# Mutating a nanobody against a HEPN domain-containing protein

The target is a HEPN domain-containing protein from Oscillatoriophycideae.

Target sequence: MTFNWEDYLTLATELFGESSTSSIQEARFRSAISRAYYAAFNQARIFLESRDKVIIPSVNVHKYVISQFQTSLDNRRHKIGNCLLVLRVYRNQADYDPDIIIKNETCQEALVLARRIILSLDNL

Starting nanobody, numbered sequentially: QVQLVESGGGLVQAGGSLRLSCAASGRLFKYFAMGWFRQAPGKEREFVAAIGSDPDNTYYADSVKGRFTISRDNAKNTVYLQMNSLKPEDTAVYYCAALPDLDDTLGEEEAYFYWGQGTQVTVSS

Structure prediction before any mutation:
């Protein structure tokens, strides 16, 4: 049985939906953004492995995956790579920047972007 | 996180011109599509123009084609709307909006997550 990386996006949606009453509301938002990124990232990685038959290196995996899409001559792939980079920046802010304020709208945008990336991968 | 600030609105006579600017914050501007929307009193907000992350990808509402030009300067994190041959029906609050550029449907208001506060354009007859 293989883990479904889209379950990370499901978890992110649950974290987002429960945060309005939580004493740790921002931690839920930050976790949701992080899980949304990993859902989209791992779907992109699997796409490269299964469709393009790429062997993913064991180091700098995020940079490698994103660059494979960003450097493509296929405009659809190019835009997916750009959006993965955007979402990765949101994840880095959520995971590592204690001074940035993560609002409801920021979290929602990240979740929607992750879903749109996954849908775009499915349509390639 | 993107913050958007519009400027350049004002009062102008019919047939005149105005140039709106929208300054964006952050290093991710070059990956975003940018749009201009407007809302006249008592009406719903409507699409005006959009520009992709590729500056050559521009889209216009039929009501403004040939009169308005959208452009962007990625070095200055700014998008512009050059409005020529203005008509009283162009009177509205003009809003700048942004979303990561991923698909081709840039005219749909609900796709945009980042919005400016708006700038008033008034065209007198």
């Amino acid at each position: 049985m293989t883990f479904n990386w889209e379950d990370y996006l499901t978890l992110a949606t649950e974290l987002f939906g429960e945060s309005s009453t939580s004493s740790i509301q921002e931690a839920r938002f930050r976790s949701a953004i992080s899980r949304a990124y990993y859902a989209a990232f791992n779907q992109a990685r699997i796409f490269l492995e299964s469709r393009d038959k790429v062997i993913i290196p064991s180091v700098n995996v995020h940079k490698y995956v994103i660059s494979q899409f960003q450097t493509s001559l296929d405009n659809r792939r190019h835009k997916i790579g750009n959006c993965l980079l955007v979402l990765r920046v949101y994840r880095n802010q959520a995971d590592y920047d204690p001074d940035i304020i993560i609002k409801n709208e920021t979290c929602q945008e990240a979740l929607v972007l992750a879903r749109r990336i996954i849908l775009s991968l499915d349509n390639l | 996180q993107v913050q958007l600030v519009e400027s350049g609105g004002g009062l102008v006579q019919a047939g005149g011109s105005l140039r709106l600017s929208c300054a964006a914050s952050g290093r991710l501007f070059k990956y975003f599509a940018m749009g201009w929307f407007r809302q006249a009193p008592g009406k719903e907000r409507e699409f005006v123009a959009a520009i992709g992350s590729d500056p050559d990808n521009t889209y216009y509402a039929d009501s403004v084609k040939g009169r308005f030009t959208i452009s962007r300067d990625n070095a200055k994190n700014t998008v512009y709307l050059q409005m020529n041959s203005l008509k009283p029906e162009d009177t509205a609050v003009y809003y700048c909006a942004a979303l990561p550029d991923l698909d081709d449907t840039l005219g749909e208001e609900e796709a945009y997550f980042y919005w400016g506060q708006g700038t008033q354009v008034t065209v007198s007859s």

All structures and mutation effects here are computed, not measured.

## P100V

Problem: Where does P100V stand relative to the starting design in predicted binding?

Solution: Behind it. In the binder's CDR3, Pro100 rests against target Leu113. Valine also reaches target Cys83 and Val86, but binder Phe32 loses Val86. Proline's rigidity may matter more than the added contacts, and the starting design remains the running best.

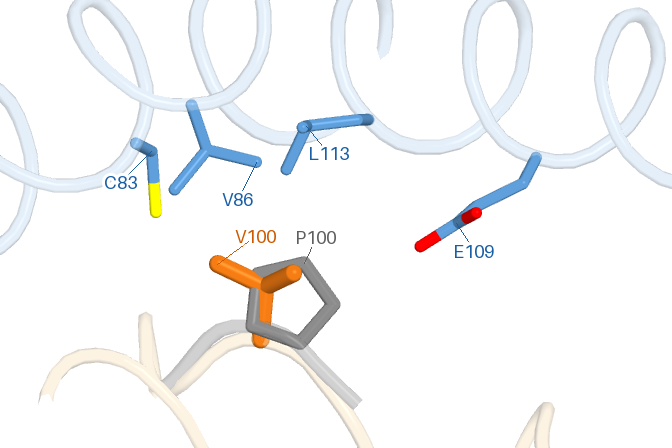
P100V (old side chain gray, new orange) near target Cys83, Val86 and Leu113 (blue). Only one of the repeated predictions is pictured each time, with dashes for its possible hydrogen bonds; a bond that most other predictions lack is treated as absent in the text.

## L99F + L102Y + D104E

Problem: True or false: L99F + L102Y + D104E is predicted to favor binding over the running best.

Solution: False; it is expected to disfavor binding strongly. In CDR3, Leu102 nestles among target Lys79, Ile80, Cys83, Arg116 and Ile117, whereas tyrosine shifts to Val112, Leu113 and Arg116. Binder Phe99 and Glu104 make no lasting contact. Leaving leucine's largely hydrophobic site is a plausible, though unisolated, cause.

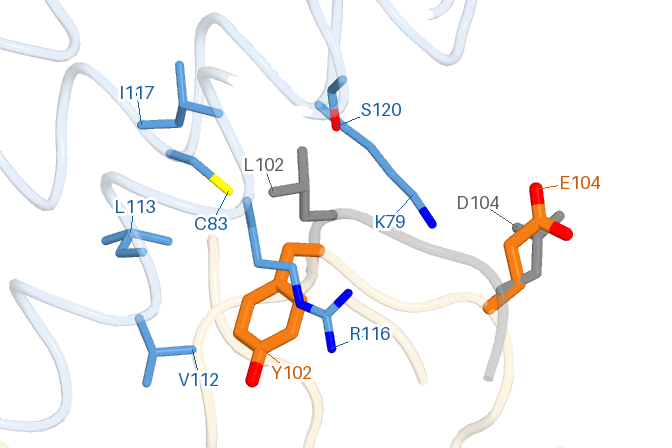
L102Y and D104E near target Lys79, Cys83, Leu113 and Arg116.

## Y31F + D101F + Y114R

Problem: Rank Y31F + D101F + Y114R against the running best: which is predicted to bind more strongly?

Solution: The running best, by far. The variant cannot be placed reliably. The mutations remove a CDR1 hydroxyl, Asp101's salt bridge to target Lys79, and the ring that Tyr114 lays against target Glu109. Any of these could contribute.

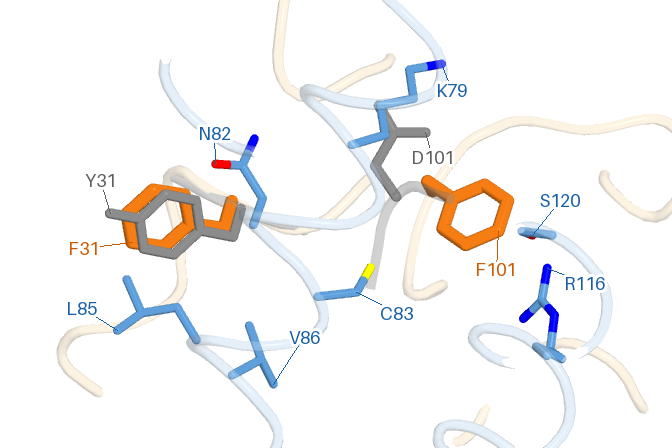
Y31F and D101F, overlaid on the earlier pose, near target Lys79, Asn82 and Val86.

## G52E + L99K + Y114H

Problem: Evaluate G52E + L99K + Y114H: is the predicted binder better, worse or equivalent?

Solution: Better. In CDR2, where glycine made no contact, Glu52 forms a salt bridge with target Lys79. Binder His114 preserves tyrosine's packing and hydrogen bond with target Glu109, while Lys99 gives up leucine's glancing contact with target Arg116. The new charge pair may explain the gain, but all three mutations enter the running best together.

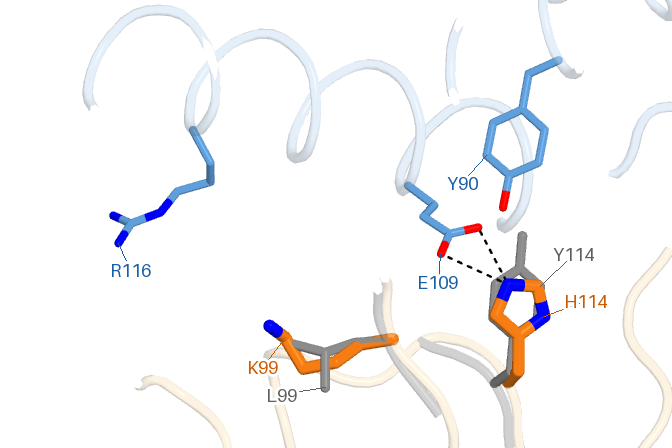
Y114H and L99K with target Tyr90, Glu109 and Arg116.

## G107E

Problem: Is G107E predicted to strengthen or weaken binding?

Solution: To strengthen it. Neither glycine nor glutamate at this CDR3 position touches the target consistently, so contacts do not explain the gain. Glu107 joins the running best.

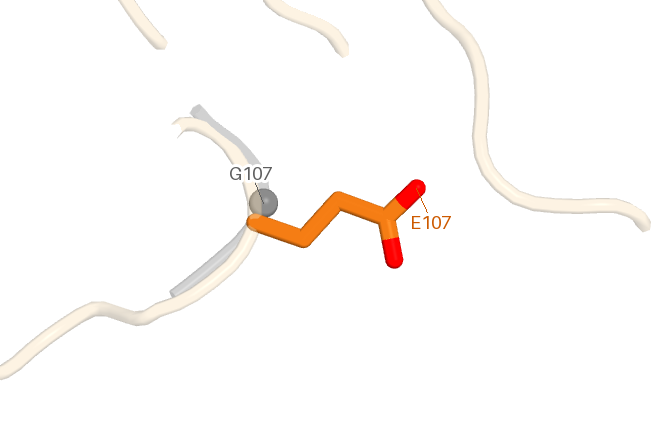
G107E, with no target residue close enough to draw.

## R27K + L102Q + F113S

Problem: Where does R27K + L102Q + F113S stand against the running best in predicted binding?

Solution: Far behind, with no dependable pose. Arg27 in CDR1 had no stable contact, but Leu102 occupied its hydrophobic site and Phe113 covered target Gln108, Glu109 and Val112. Making both CDR3 residues polar probably sacrifices important packing.

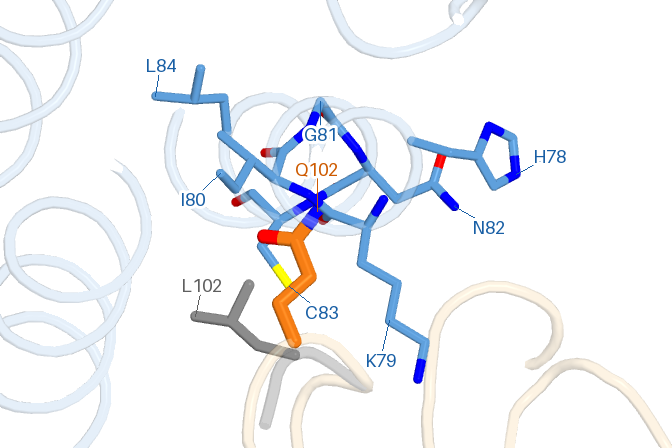
L102Q, overlaid on the earlier pose, near target Lys79, Ile80 and Cys83.

## D56G + T105F + H114Y

Problem: True or false: D56G + T105F + H114Y is predicted to favor binding.

Solution: False; it is expected to disfavor binding sharply. Binder Gly56 and Phe105 stay clear of the target, and Tyr114 keeps target Glu109 while adding a hydrogen bond to Tyr90. Meanwhile, binder Phe113 loses target Gln108, and binder Lys99 approaches the like-charged target Arg116. An extra hydrogen bond does not guarantee a better prediction.

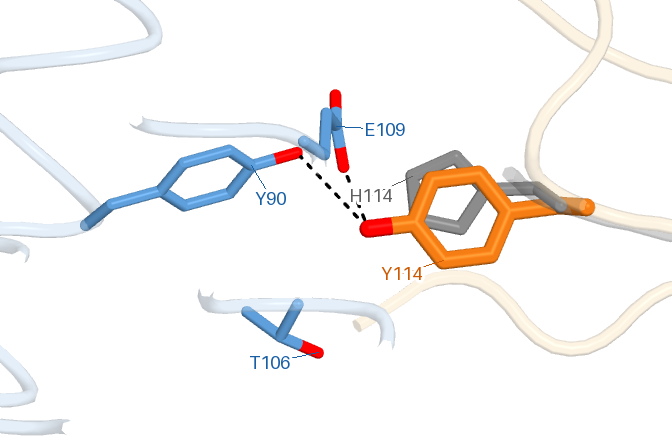
H114Y with target Tyr90, Thr106 and Glu109.

## D103S + T105F + E110R

Problem: Rank D103S + T105F + E110R against the running best: which is predicted to bind more strongly?

Solution: The variant. In CDR3, Ser103 trades aspartate's salt bridge with target Arg116 for a hydrogen bond to target Lys79. Arg116 now pairs with binder Asp104 and hydrogen-bonds to the backbone of binder Pro100, although binder Lys99 lies close by. Phe105 and Arg110 make no steady contact. The rearranged network may drive the gain, and this variant becomes the running best.

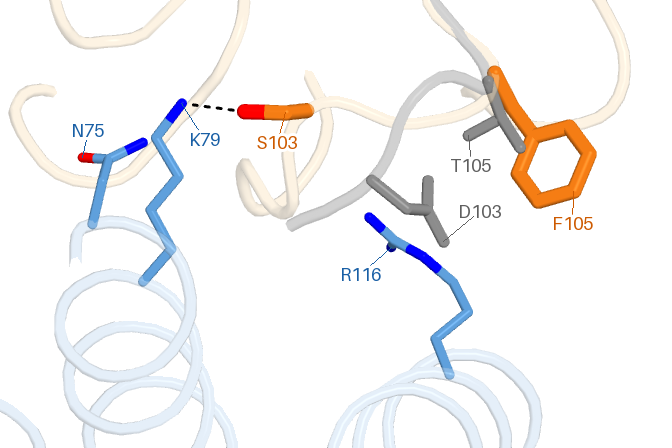
D103S and T105F near target Asn75, Lys79 and Arg116.

## S103Q

Problem: Evaluate S103Q: is the predicted binder better, worse or equivalent?

Solution: Much worse. Glutamine loses serine's hydrogen bond to target Lys79, and target Arg116 loses its bonds to binder Pro100 and Asp104. New packing by binder Pro100 and Phe105 does not compensate. The longer side chain seems to unsettle the loop's polar network.

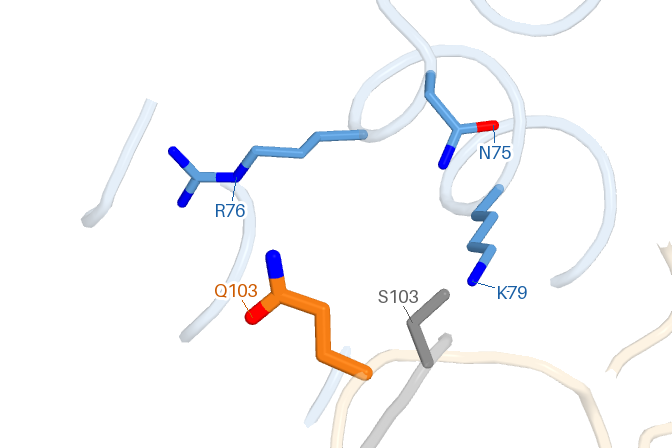
S103Q near target Asn75, Arg76 and Lys79.

## Y31G

Problem: Is Y31G predicted to strengthen or weaken binding?

Solution: To weaken it. In CDR1, Tyr31 lies across target Asn82, Leu85 and Val86, whereas glycine only grazes Asn82. Binder Leu28 picks up Leu85, but apparently cannot replace the ring's broad coverage.

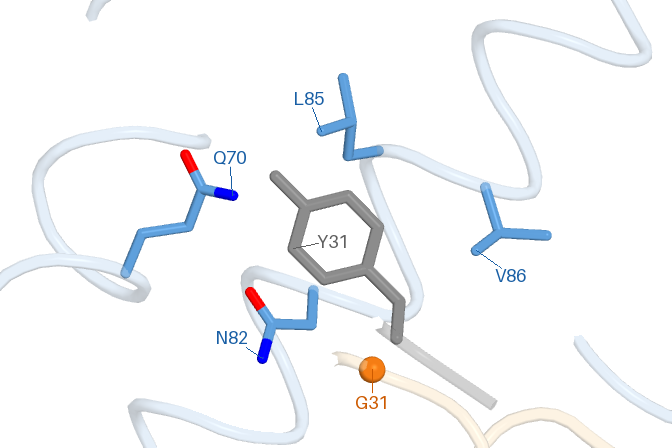
Y31G near target Asn82, Leu85 and Val86.

## S103D + E109P + H114Y

Problem: Where does S103D + E109P + H114Y stand against the running best in predicted binding?

Solution: Far behind. Binder Asp103 leaves target Lys79 for Arg116, which loses its bonds to binder Pro100 and Asp104. Tyr114 again reaches target Tyr90, and binder Phe113 again loses Gln108. Binder Pro109 makes no lasting contact but could constrain CDR3. The blame cannot be assigned to one mutation.

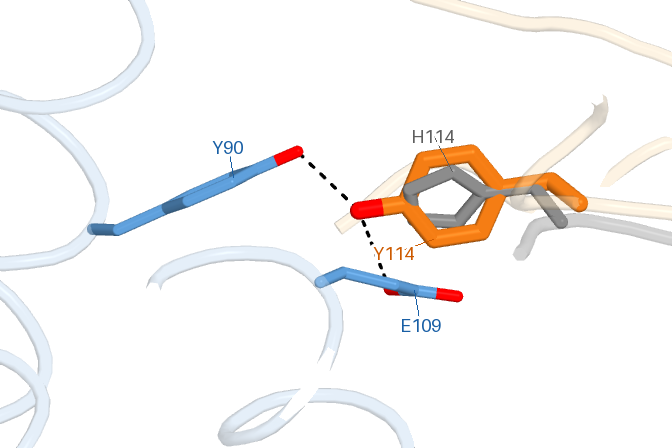
H114Y with target Tyr90 and Glu109.

## L102F

Problem: True or false: L102F is predicted to favor binding.

Solution: False; it is expected to disfavor binding. Phenylalanine keeps most of leucine's target partners, exchanging Lys79 for Leu113. However, binder Pro100 loses its backbone bond to target Arg116, and binder Phe113 loses Val112. The ring may be too bulky for the loop to seat as before.

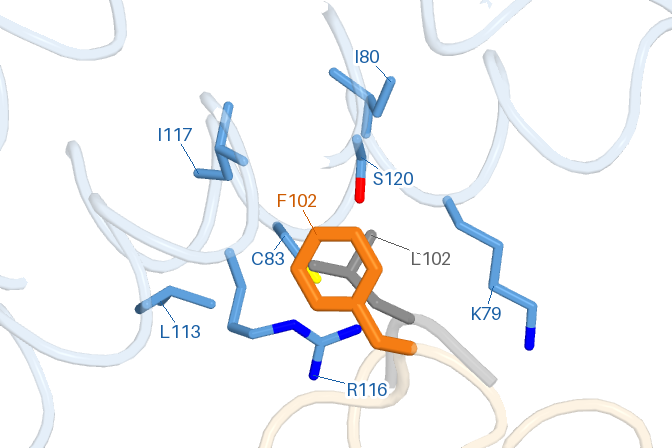
L102F among target Ile80, Cys83, Leu113, Arg116 and Ile117.

## S53G + P100R + L102I

Problem: Rank S53G + P100R + L102I against the running best: which is predicted to bind more strongly?

Solution: The running best, by a wide margin; the variant's placement is uncertain. Ser53 in CDR2 only brushed target Lys79. Arginine replaces the rigid Pro100 with a positive charge near target Arg116, and isoleucine moves the branch point of Leu102. Either CDR3 change could disturb the fit.

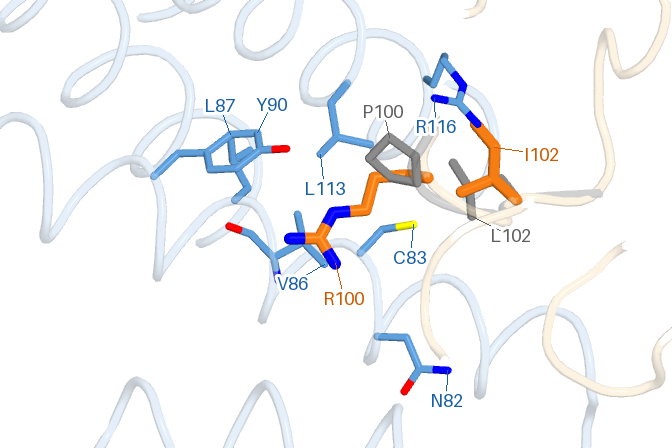
L102I and P100R, overlaid on the earlier pose, near target Cys83, Leu113 and Arg116.

## L102A

Problem: Evaluate L102A: is the predicted binder better, worse or equivalent?

Solution: Worse. Alanine merely skims target Cys83 and Arg116, and binder Pro100 loses its backbone bond. Together with L102F, this suggests that the site prefers leucine's intermediate size.

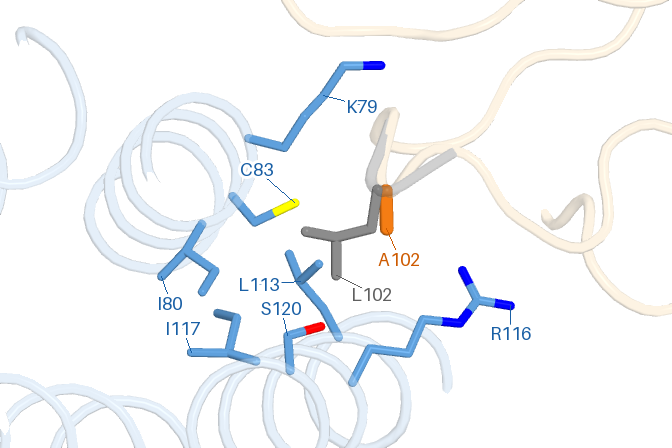
L102A among target Ile80, Cys83, Arg116 and Ile117.

## S103D

Problem: Is S103D alone predicted to strengthen or weaken binding?

Solution: To weaken it. Aspartate gains a salt bridge to target Arg116, but serine's bond to target Lys79 and the backbone bond from binder Pro100 disappear. This isolated reversal indicates that Ser103 contributes to the earlier gain from D103S + T105F + E110R.

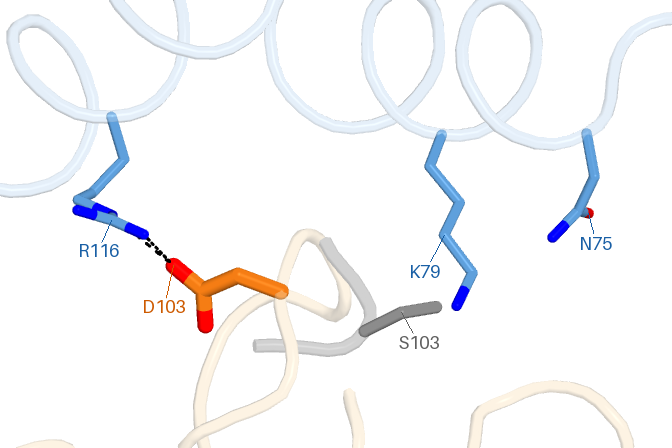
S103D near target Asn75, Lys79 and Arg116.

## L28I + F32W + S53Q

Problem: Where does L28I + F32W + S53Q stand against the running best in predicted binding?

Solution: Far behind, and without a trustworthy pose. In CDR1, Leu28 and Phe32 both rested on target Val86, with Leu28 also touching Val89. Reshaping one and enlarging the other may crowd this patch, though Gln53 in CDR2 could also matter.

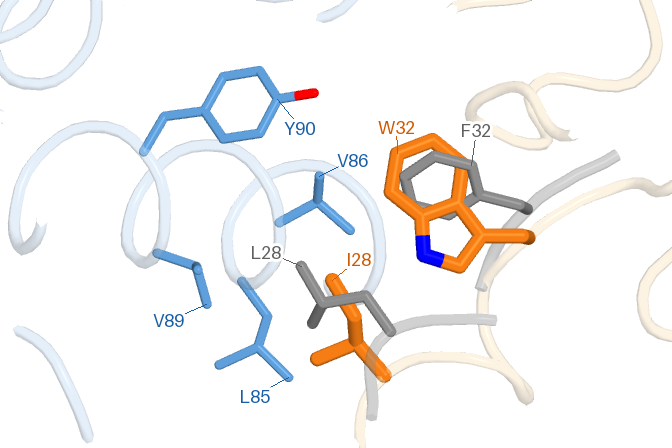
L28I and F32W, overlaid on the earlier pose, near target Val86 and Val89.

## R27H + L28V + S103A

Problem: True or false: R27H + L28V + S103A is predicted to favor binding.

Solution: False; it is expected to disfavor binding heavily. The shorter binder Val28 keeps target Val86 but loses Val89, which His27 only grazes. Ala103 touches target Lys79 without serine's hydroxyl, and binder Pro100 loses its backbone bond. Both the packing and polar losses may contribute.

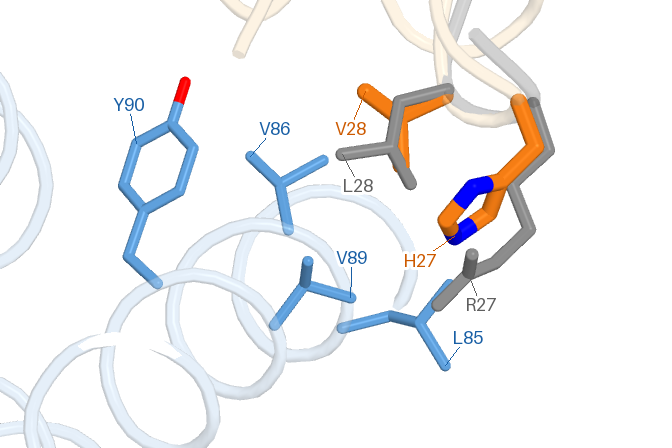
L28V and R27H near target Val86, Val89 and Tyr90.

## What this target wants

The overall best carries G52E + L99K + D103S + T105F + G107E + E110R + Y114H. It is predicted to bind far better than the starting design, with a confidently modelled interface.

Final sequence: QVQLVESGGGLVQAGGSLRLSCAASGRLFKYFAMGWFRQAPGKEREFVAAIESDPDNTYYADSVKGRFTISRDNAKNTVYLQMNSLKPEDTAVYYCAAKPDLSDFLEEERAYFHWGQGTQVTVSS

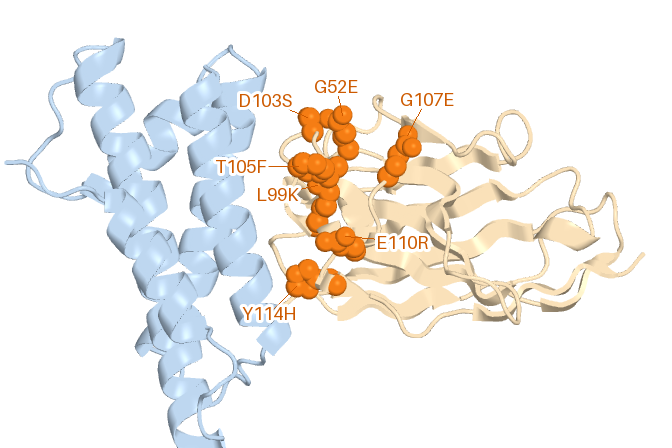
The final complex, target pale blue and binder pale orange, with mutated side chains as orange spheres.

The predictions favor hydrophobic side chains fitted to the target's helical surface. Binder Leu102 suits the site around target Ile80, Cys83 and Ile117, and Pro100 rests on Leu113. Binder Leu28, Tyr31 and Phe32 cover the patch around target Val86, while Phe113 lies on Val112.

They also favor a specific polar network. Target Lys79 pairs with binder Glu52, Asp101 and the small Ser103 hydroxyl. Target Arg116 engages binder Asp104 and the Pro100 backbone, and target Glu109 meets binder His114. Binder Glu107 helps without a visible contact.

The predictions argue against shrinking or enlarging Leu102, stripping the ring from Tyr31, or replacing Pro100 or Ser103. They also caution against adding a contact that displaces existing ones.